# Designing a nanobody against a Streptomyces dehydratase

The target is 4a-hydroxytetrahydrobiopterin dehydratase from an unclassified Streptomyces.

Target sequence: MRQRPGWSGDTRELSRTVALPADRVQLLLTQVELAADDLGHRPRTQRTPDGVRFTVQTRSVQAVTPLDLDLADRIDDAVLAVGGGSAG

Starting nanobody, numbered sequentially along the chain: EVQLVESGGGLVQAGGSLRLSCAASGFTISGKFTTWYRQAPGKEREWVAAILDDGNIIYADSVKGRFTISRDNSKNTVYLQMNSLKPEDTAVYYCNVVEEDEDGEYSFYWGQGTQVTVSS

This is the structural model for those sequences.
Amino acid sequence: MRQRPGWSGDTRELSRTVALPADRVQLLLTQVELAADDLGHRPRTQRTPDGVRFTVQTRSVQAVTPLDLDLADRIDDAVLAVGGGSAG
Amino acid sequence: EVQLVESGGGLVQAGGSLRLSCAASGFTISGKFTTWYRQAPGKEREWVAAILDDGNIIYADSVKGRFTISRDNSKNTVYLQMNSLKPEDTAVYYCNVVEEDEDGEYSFYWGQGTQVTVSS
């Protein structure tokens, strides 16, 4: 099973919580929207007190697929692009 | 109907300057998170400068000191002044506005882009 730093979960879903200053959260959401449009696949997004949490899953099979792993990688790239460090 | 239209792109020699405009219609840009993005061929779209909803301004490290974002609320227009241009600034530049509704849901608005080509 391939490890992805910052992501946790199981074969059914993966999530990552990103800590960011408020001024970077909107940039992150916009970058993730671009990646989601490109892939044709969207994460579930929840605002948290210190940032945002993303959850990836392919709903038709109720499991993590290669598309979700691609999306997780794109989310990781977006986090780097907005200057947010990993906090957790 | 919401629309963003970028203009002001073109061909310029390295060291030159361009001023981009993004005119909004169908909604008011005042108080909204507004960002200039760019996309070079074969690369992902990247942010370069933003005016936050509180009015604070941030720049990507690659353009800091060379680019200036501004907004004229009376003209419903945001600008990007680009100075000391380099060939690596060559890209299609996009205007983005993000709107949050009363329920906390986001709408993302994009223009069609304007081409900036910087020759050496």

Every structure and every effect on binding here is a computed prediction, not a measurement.

## 1. F33L+V98T+F108R

Problem: The binder's F33, in CDR1, rests on target Q26 and L27. In CDR3, V98 grazes target Q26 and T30, while F108 covers L29, T30 and E33. How does replacing all three affect binding?

Solution: The predicted loss is large, and no reliable complex emerges. Removing two aromatic rings may strip too much surface from the interface, but no single replacement can be blamed. The starting design remains the current lead.

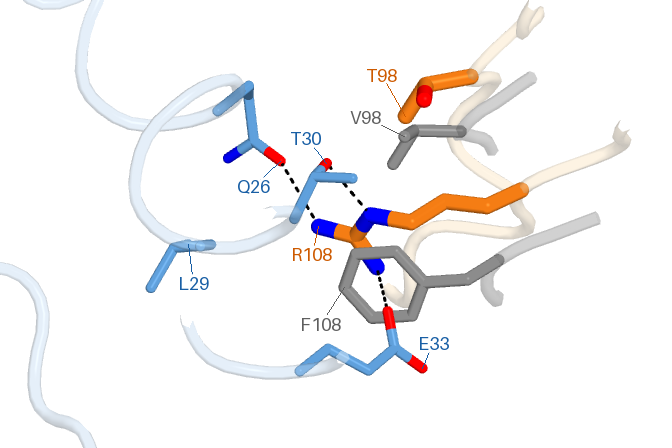
F108R and V98T near target Q26, L29, T30 and E33, with old side chains gray, new ones orange and target residues blue. In every panel, a dashed line is a polar contact in that particular model; the text goes by what most predictions agree on, which may be fewer bonds.

## 2. Y106N

Problem: The binder's Y106, in CDR3, leans on target L29 and hydrogen-bonds to R47. What happens with a small amide there?

Solution: This variant is predicted to bind better and becomes the current lead. N106 gives up those contacts and hydrogen-bonds to target Q26, while the backbone of binder R45 gains a hydrogen bond to target Q31. Bonds to this helix may matter more than reaching the strand that holds R47.

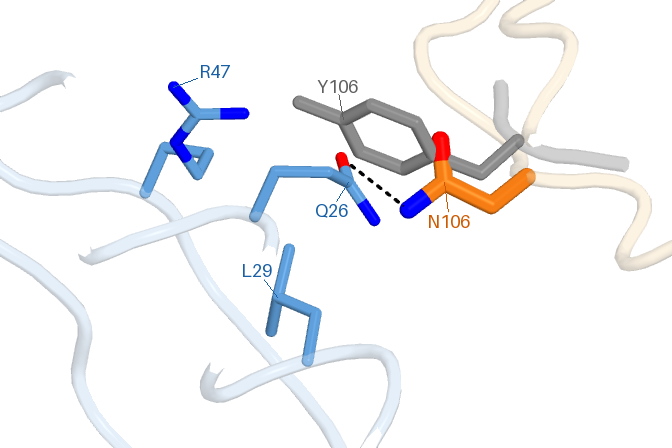
Y106N beside target Q26, L29 and R47.

## 3. I58Y+N96H+F108L

Problem: The binder's I58, in CDR2, touches target L27. N96, at the base of CDR3, brushes target T30, and F108 lies over T30 and E33. What follows from enlarging the first two and shrinking the third?

Solution: Binding is predicted to be severely impaired, and the placement on the target is uncertain. Crowding or lost packing could be responsible. The current lead keeps only Y106N.

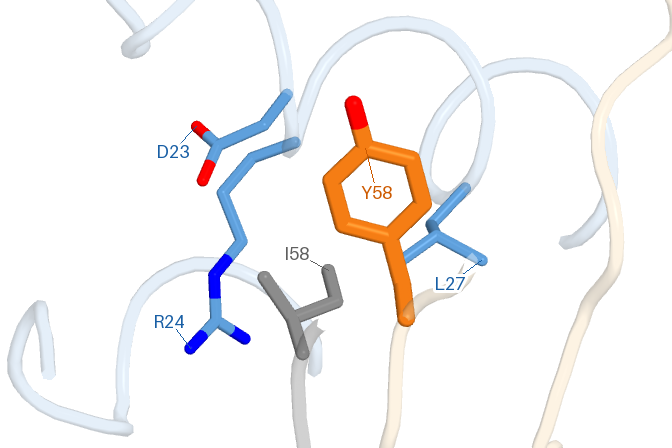
I58Y beside target D23, R24 and L27.

## 4. F33Y+I58V+V98A

Problem: Binder F33 meets target Q26 and L27, binder I58 meets L27, and binder V98 meets Q26. What do an added hydroxyl and two shorter side chains do?

Solution: They bring a large predicted loss, with no dependable binding arrangement, and are dropped. Each is conservative, but all affect the same patch of helix, so their costs may add up.

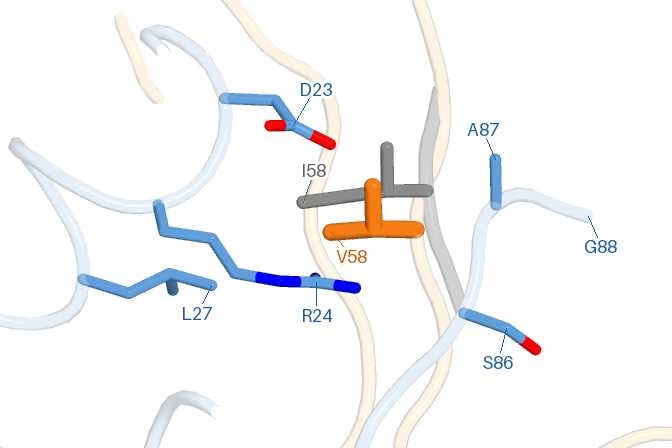
I58V with target D23, R24, L27 and S86 to G88.

## 5. D54N+N106Y+F108R

Problem: The binder's D54, in CDR2, has no lasting target contact. N106 hydrogen-bonds to target Q26, and F108 covers target T30 and E33. How does restoring tyrosine fare alongside the other two replacements?

Solution: The result is a predicted gain, and this variant becomes the current lead. R108 forms a salt bridge with target E33, hydrogen-bonds to Q26 and T30, and lies along L29 and T30. Y106 now bonds to target Q26 and rests against Q26 and L29. N54 stays clear of the target. Binder T35 gains contact with target L27, while V98 loosens its hold on Q26.

Arginine plausibly suits this site because its stem covers nonpolar surface and its charged tip reaches polar partners. Its share of the gain is not isolated, however, and variant 1 carries it too.

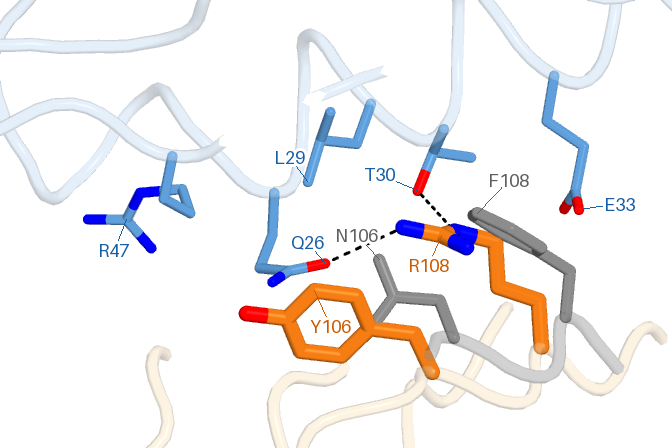
F108R and N106Y with target Q26, L29, T30, E33 and R47.

## 6. T34S

Problem: The binder's T34, in CDR1, makes no consistent contact with the target. Does its methyl group matter?

Solution: The replacement is predicted to be harmless but no help, so the current lead stands. S34 also stays off the target, which may explain the tolerance, although neighbouring T35 loses contact with target L27.

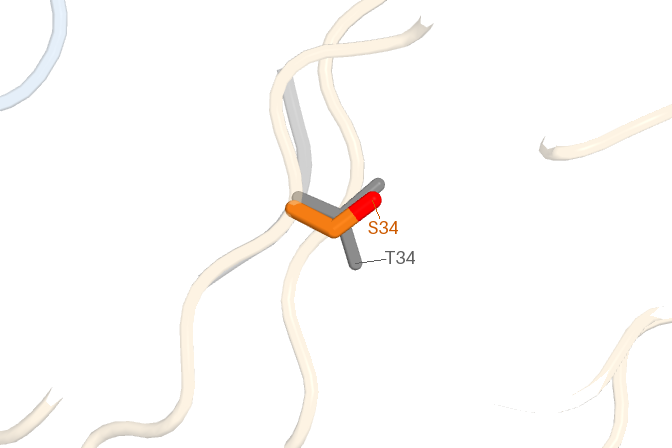
T34S, with no target residue near enough to draw.

## 7. I58F+N96D+V98Y

Problem: Binder I58 now sits against target R24 and S86. Binder N96 skims target T30, and V98 skims Q26 and T30. What comes of adding two rings and an acid?

Solution: The variant is predicted to bind far worse and is set aside. No trustworthy complex is available to explain why, though the rings may not fit, and a charge at 96 may be costly to bury.

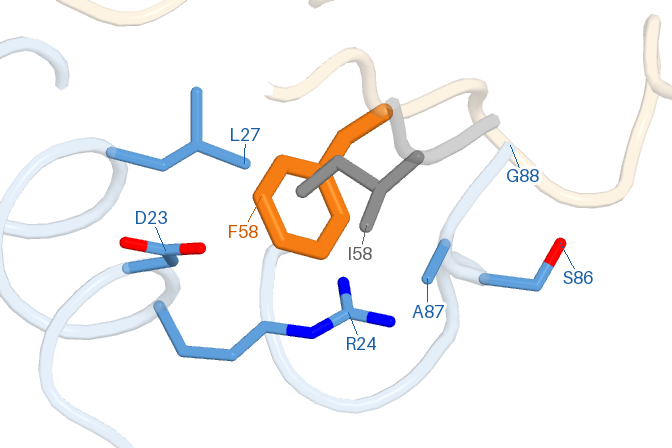
I58F with target D23, R24, L27 and S86 to G88.

## 8. F33Y+I57Y+R108E

Problem: Binder F33 contacts target Q26 and L27, and I57, in CDR2, lightly brushes target A87 and G88. Binder R108 engages target Q26, L29, T30 and E33. What do two tyrosines and a charge reversal do?

Solution: The predicted loss is severe, leaving no well-defined complex, and the current lead is unchanged. Glutamate cannot keep the salt bridge and would probably repel target E33, though the tyrosines may contribute.

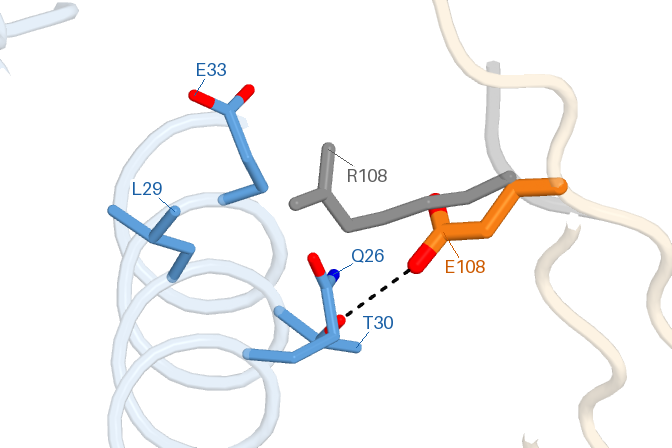
R108E near target Q26, L29, T30 and E33.

## 9. T35K

Problem: The binder's T35, at the end of CDR1, touches target L27. How does lysine fare there?

Solution: This replacement alone is predicted to be very harmful and is discarded. The nanobody no longer docks convincingly. A long, charged side chain probably finds neither room nor a partner beside the nonpolar leucine.

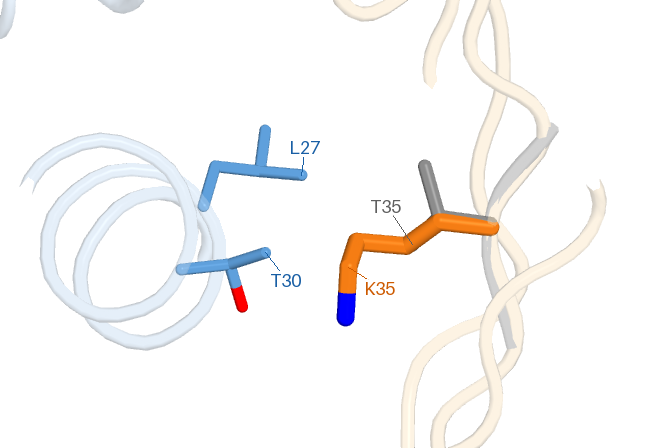
T35K laid onto the earlier design's pose, near target L27 and T30.

## 10. S30E

Problem: The binder's S30, in CDR1, has no persistent target contact. What does a negative charge do here?

Solution: Predicted binding is essentially unchanged, and the current lead keeps serine. E30 also finds no target partner, so its charge probably stays in solvent.

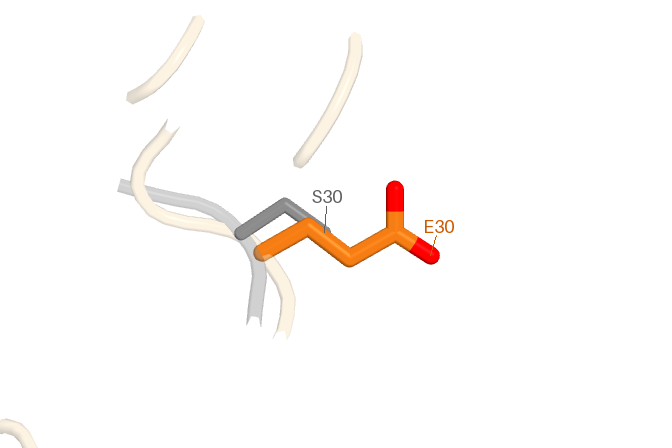
S30E, with no target residue within drawing range.

## 11. T35V+I58N+R108Y

Problem: Binder T35 touches target L27, and binder I58 touches R24 and S86. Binder R108 spans target Q26, L29, T30 and E33. What does this reshuffling of polar groups do?

Solution: It is predicted to impair binding and is not kept. V35 still meets target L27, N58 hydrogen-bonds to target D23 and R24, and binder N56 bonds to D23. Y108 covers target T30 and E33 but lacks arginine's salt bridge and hydrogen bonds. Binder Y106 also loses its bond to target Q26, and W110 its contact with T30. The losses around CDR3 seem to outweigh the new CDR2 bonds.

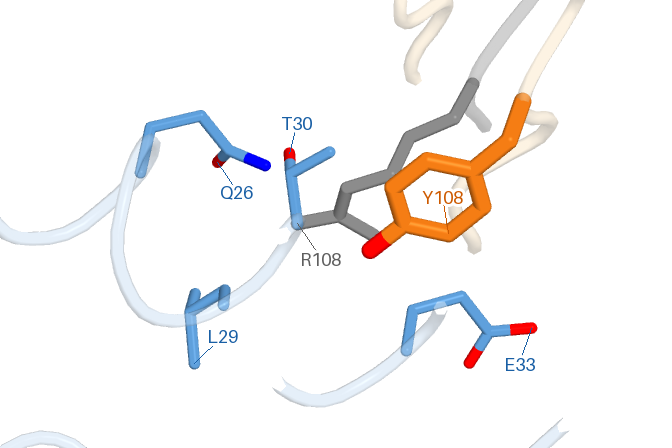
R108Y beside target Q26, L29, T30 and E33.

## 12. F33L

Problem: The ring of binder F33 lies against target Q26 and L27. What happens when leucine alone takes its place?

Solution: The variant is predicted to bind worse, so F33 stays. L33 touches the same residues, and binder Y37 and E44 gain packing against target L34 and R74, respectively. Binder Y106, though, loses its hydrogen bond to target Q26, suggesting a small, unfavorable shift in how the nanobody sits.

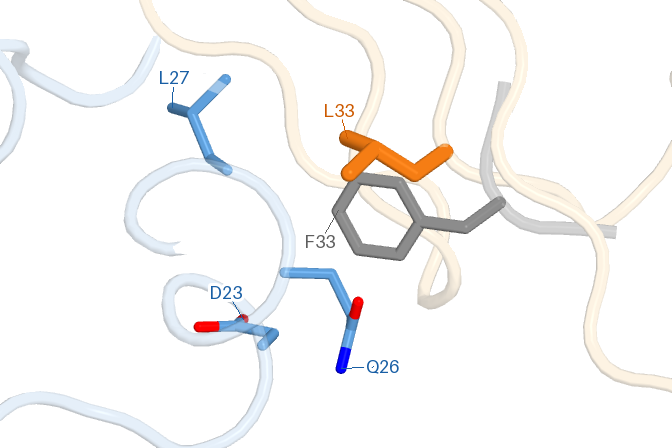
F33L beside target D23, Q26 and L27.

## 13. F33K

Problem: Binder F33 again starts against target Q26 and L27. How does a positive charge compare?

Solution: Lysine gives a large predicted loss and no credible docking, leaving the current lead in place. Target D23 is nearby but evidently does not compensate. The long side chain may be hard to accommodate without burying its charge.

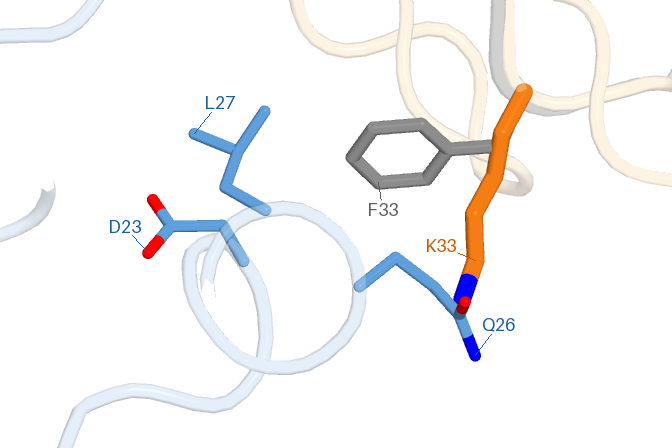
F33K laid onto the earlier design's pose, near target D23, Q26 and L27.

## 14. I29L+F33D+L52V

Problem: The binder's I29, in CDR1, has no regular target contact. F33 covers target Q26 and L27, and L52, in CDR2, rests on target D23. What follows from these three replacements?

Solution: Together they are predicted to improve binding, and the variant becomes the current lead. Binder L29 stays off the target, D33 touches only Q26, and V52 still meets D23. Binder N54 and N56 now both hydrogen-bond to target D23.

Shorter side chains at 33 and 52 may let CDR2 settle closer, where its amides can donate hydrogen bonds to the carboxylate. No replacement is isolated, and the contacts do not explain why aspartate itself would suit position 33.

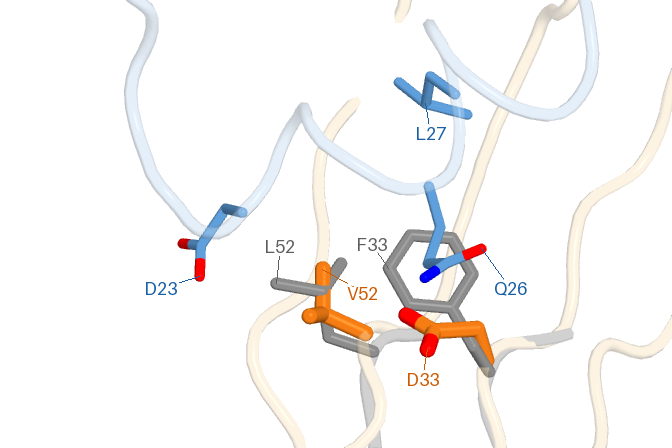
F33D and L52V with target D23, Q26 and L27.

## 15. N54F+I58K+R108Y

Problem: Binder N54 hydrogen-bonds to target D23, while I58 only grazes target D23, R24 and L27. Binder R108 holds target Q26, L29, T30 and E33. What do two aromatics and a lysine do?

Solution: The predicted loss is large, the docking is unresolved, and the variant is dropped. Phenylalanine cannot donate the bond to target D23, tyrosine cannot form the salt bridge, and lysine might repel target R24. Any of these could contribute.

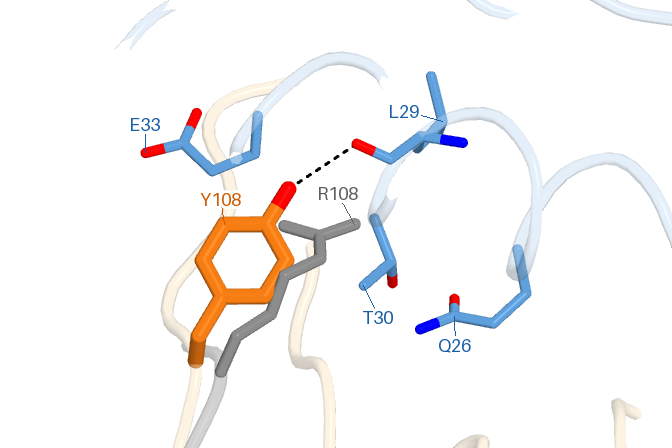
R108Y near target Q26, L29, T30 and E33.

## 16. D33F+N56S+R108F

Problem: Binder D33 touches target Q26, and N56, in CDR2, hydrogen-bonds to target D23. Binder R108 bridges to target E33 and contacts Q26, L29 and T30. What happens when both original phenylalanines return alongside a serine?

Solution: The variant is predicted to bind much worse and is not kept. F33 covers target D23, Q26 and L27, and F108 covers L29, T30 and E33. Binder Y37 and I58 gain contact with target L34 and R24, respectively, while W47 loses R24.

However, S56 leaves the target, N54 loses its bond to D23, and binder R45 loses its backbone bond to Q31. Arginine's polar contacts at 108 also vanish. The added packing apparently cannot make up for this network.

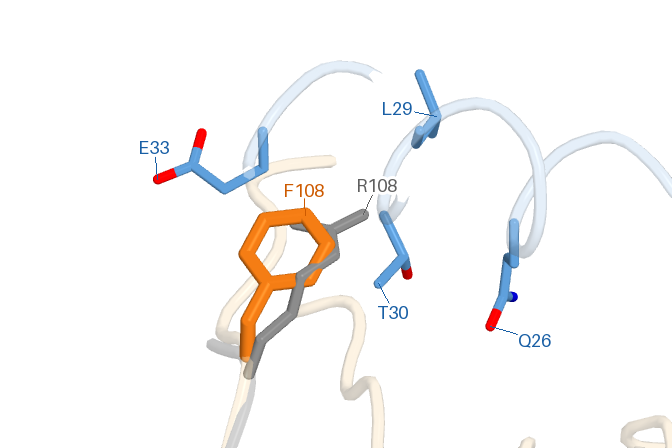
R108F beside target Q26, L29, T30 and E33.

## What this target wants

The best design is variant 14, carrying I29L+F33D+L52V+D54N+F108R. It is predicted to bind far better than the start, with a confidently modelled interface.

Final sequence: EVQLVESGGGLVQAGGSLRLSCAASGFTLSGKDTTWYRQAPGKEREWVAAIVDNGNIIYADSVKGRFTISRDNSKNTVYLQMNSLKPEDTAVYYCNVVEEDEDGEYSRYWGQGTQVTVSS

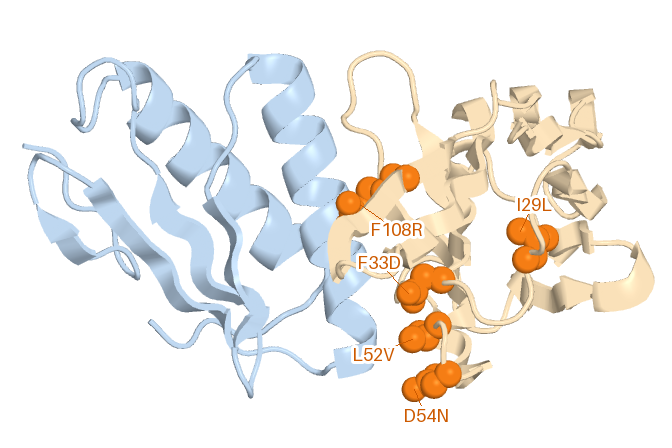
The final complex, with the target pale blue, the binder pale orange and side chains that differ from the start as orange spheres.

The predictions favor a binder that covers the target helix from D23 to L34 and supplies partners for its polar groups. In CDR3, that means arginine at 108, paired with target E33 and bonded to Q26 and T30, and a hydrogen-bonding residue at 106 facing Q26. In CDR2, it means asparagines at 54 and 56 facing target D23. Short side chains at 33 and 52 accompany that arrangement, although their separate effects are untested.

The framework, never varied here, supplies the rest. Binder W47 covers target R24 and L27 and bonds to the A81 backbone. Binder Y37 and W110 meet target T30, R45 and W110 meet L34, the R45 backbone bonds to Q31, and E44 pairs with R74.

The predictions argue against lysine at binder 33 or 35, leucine alone at 33, and trading polar contacts for aromatic packing. Every variant that removes R108 or changes 58, 96 or 98 is predicted to bind worse, though always with other replacements present. The modest changes tried at binder 30 and 34, away from the target, make little predicted difference.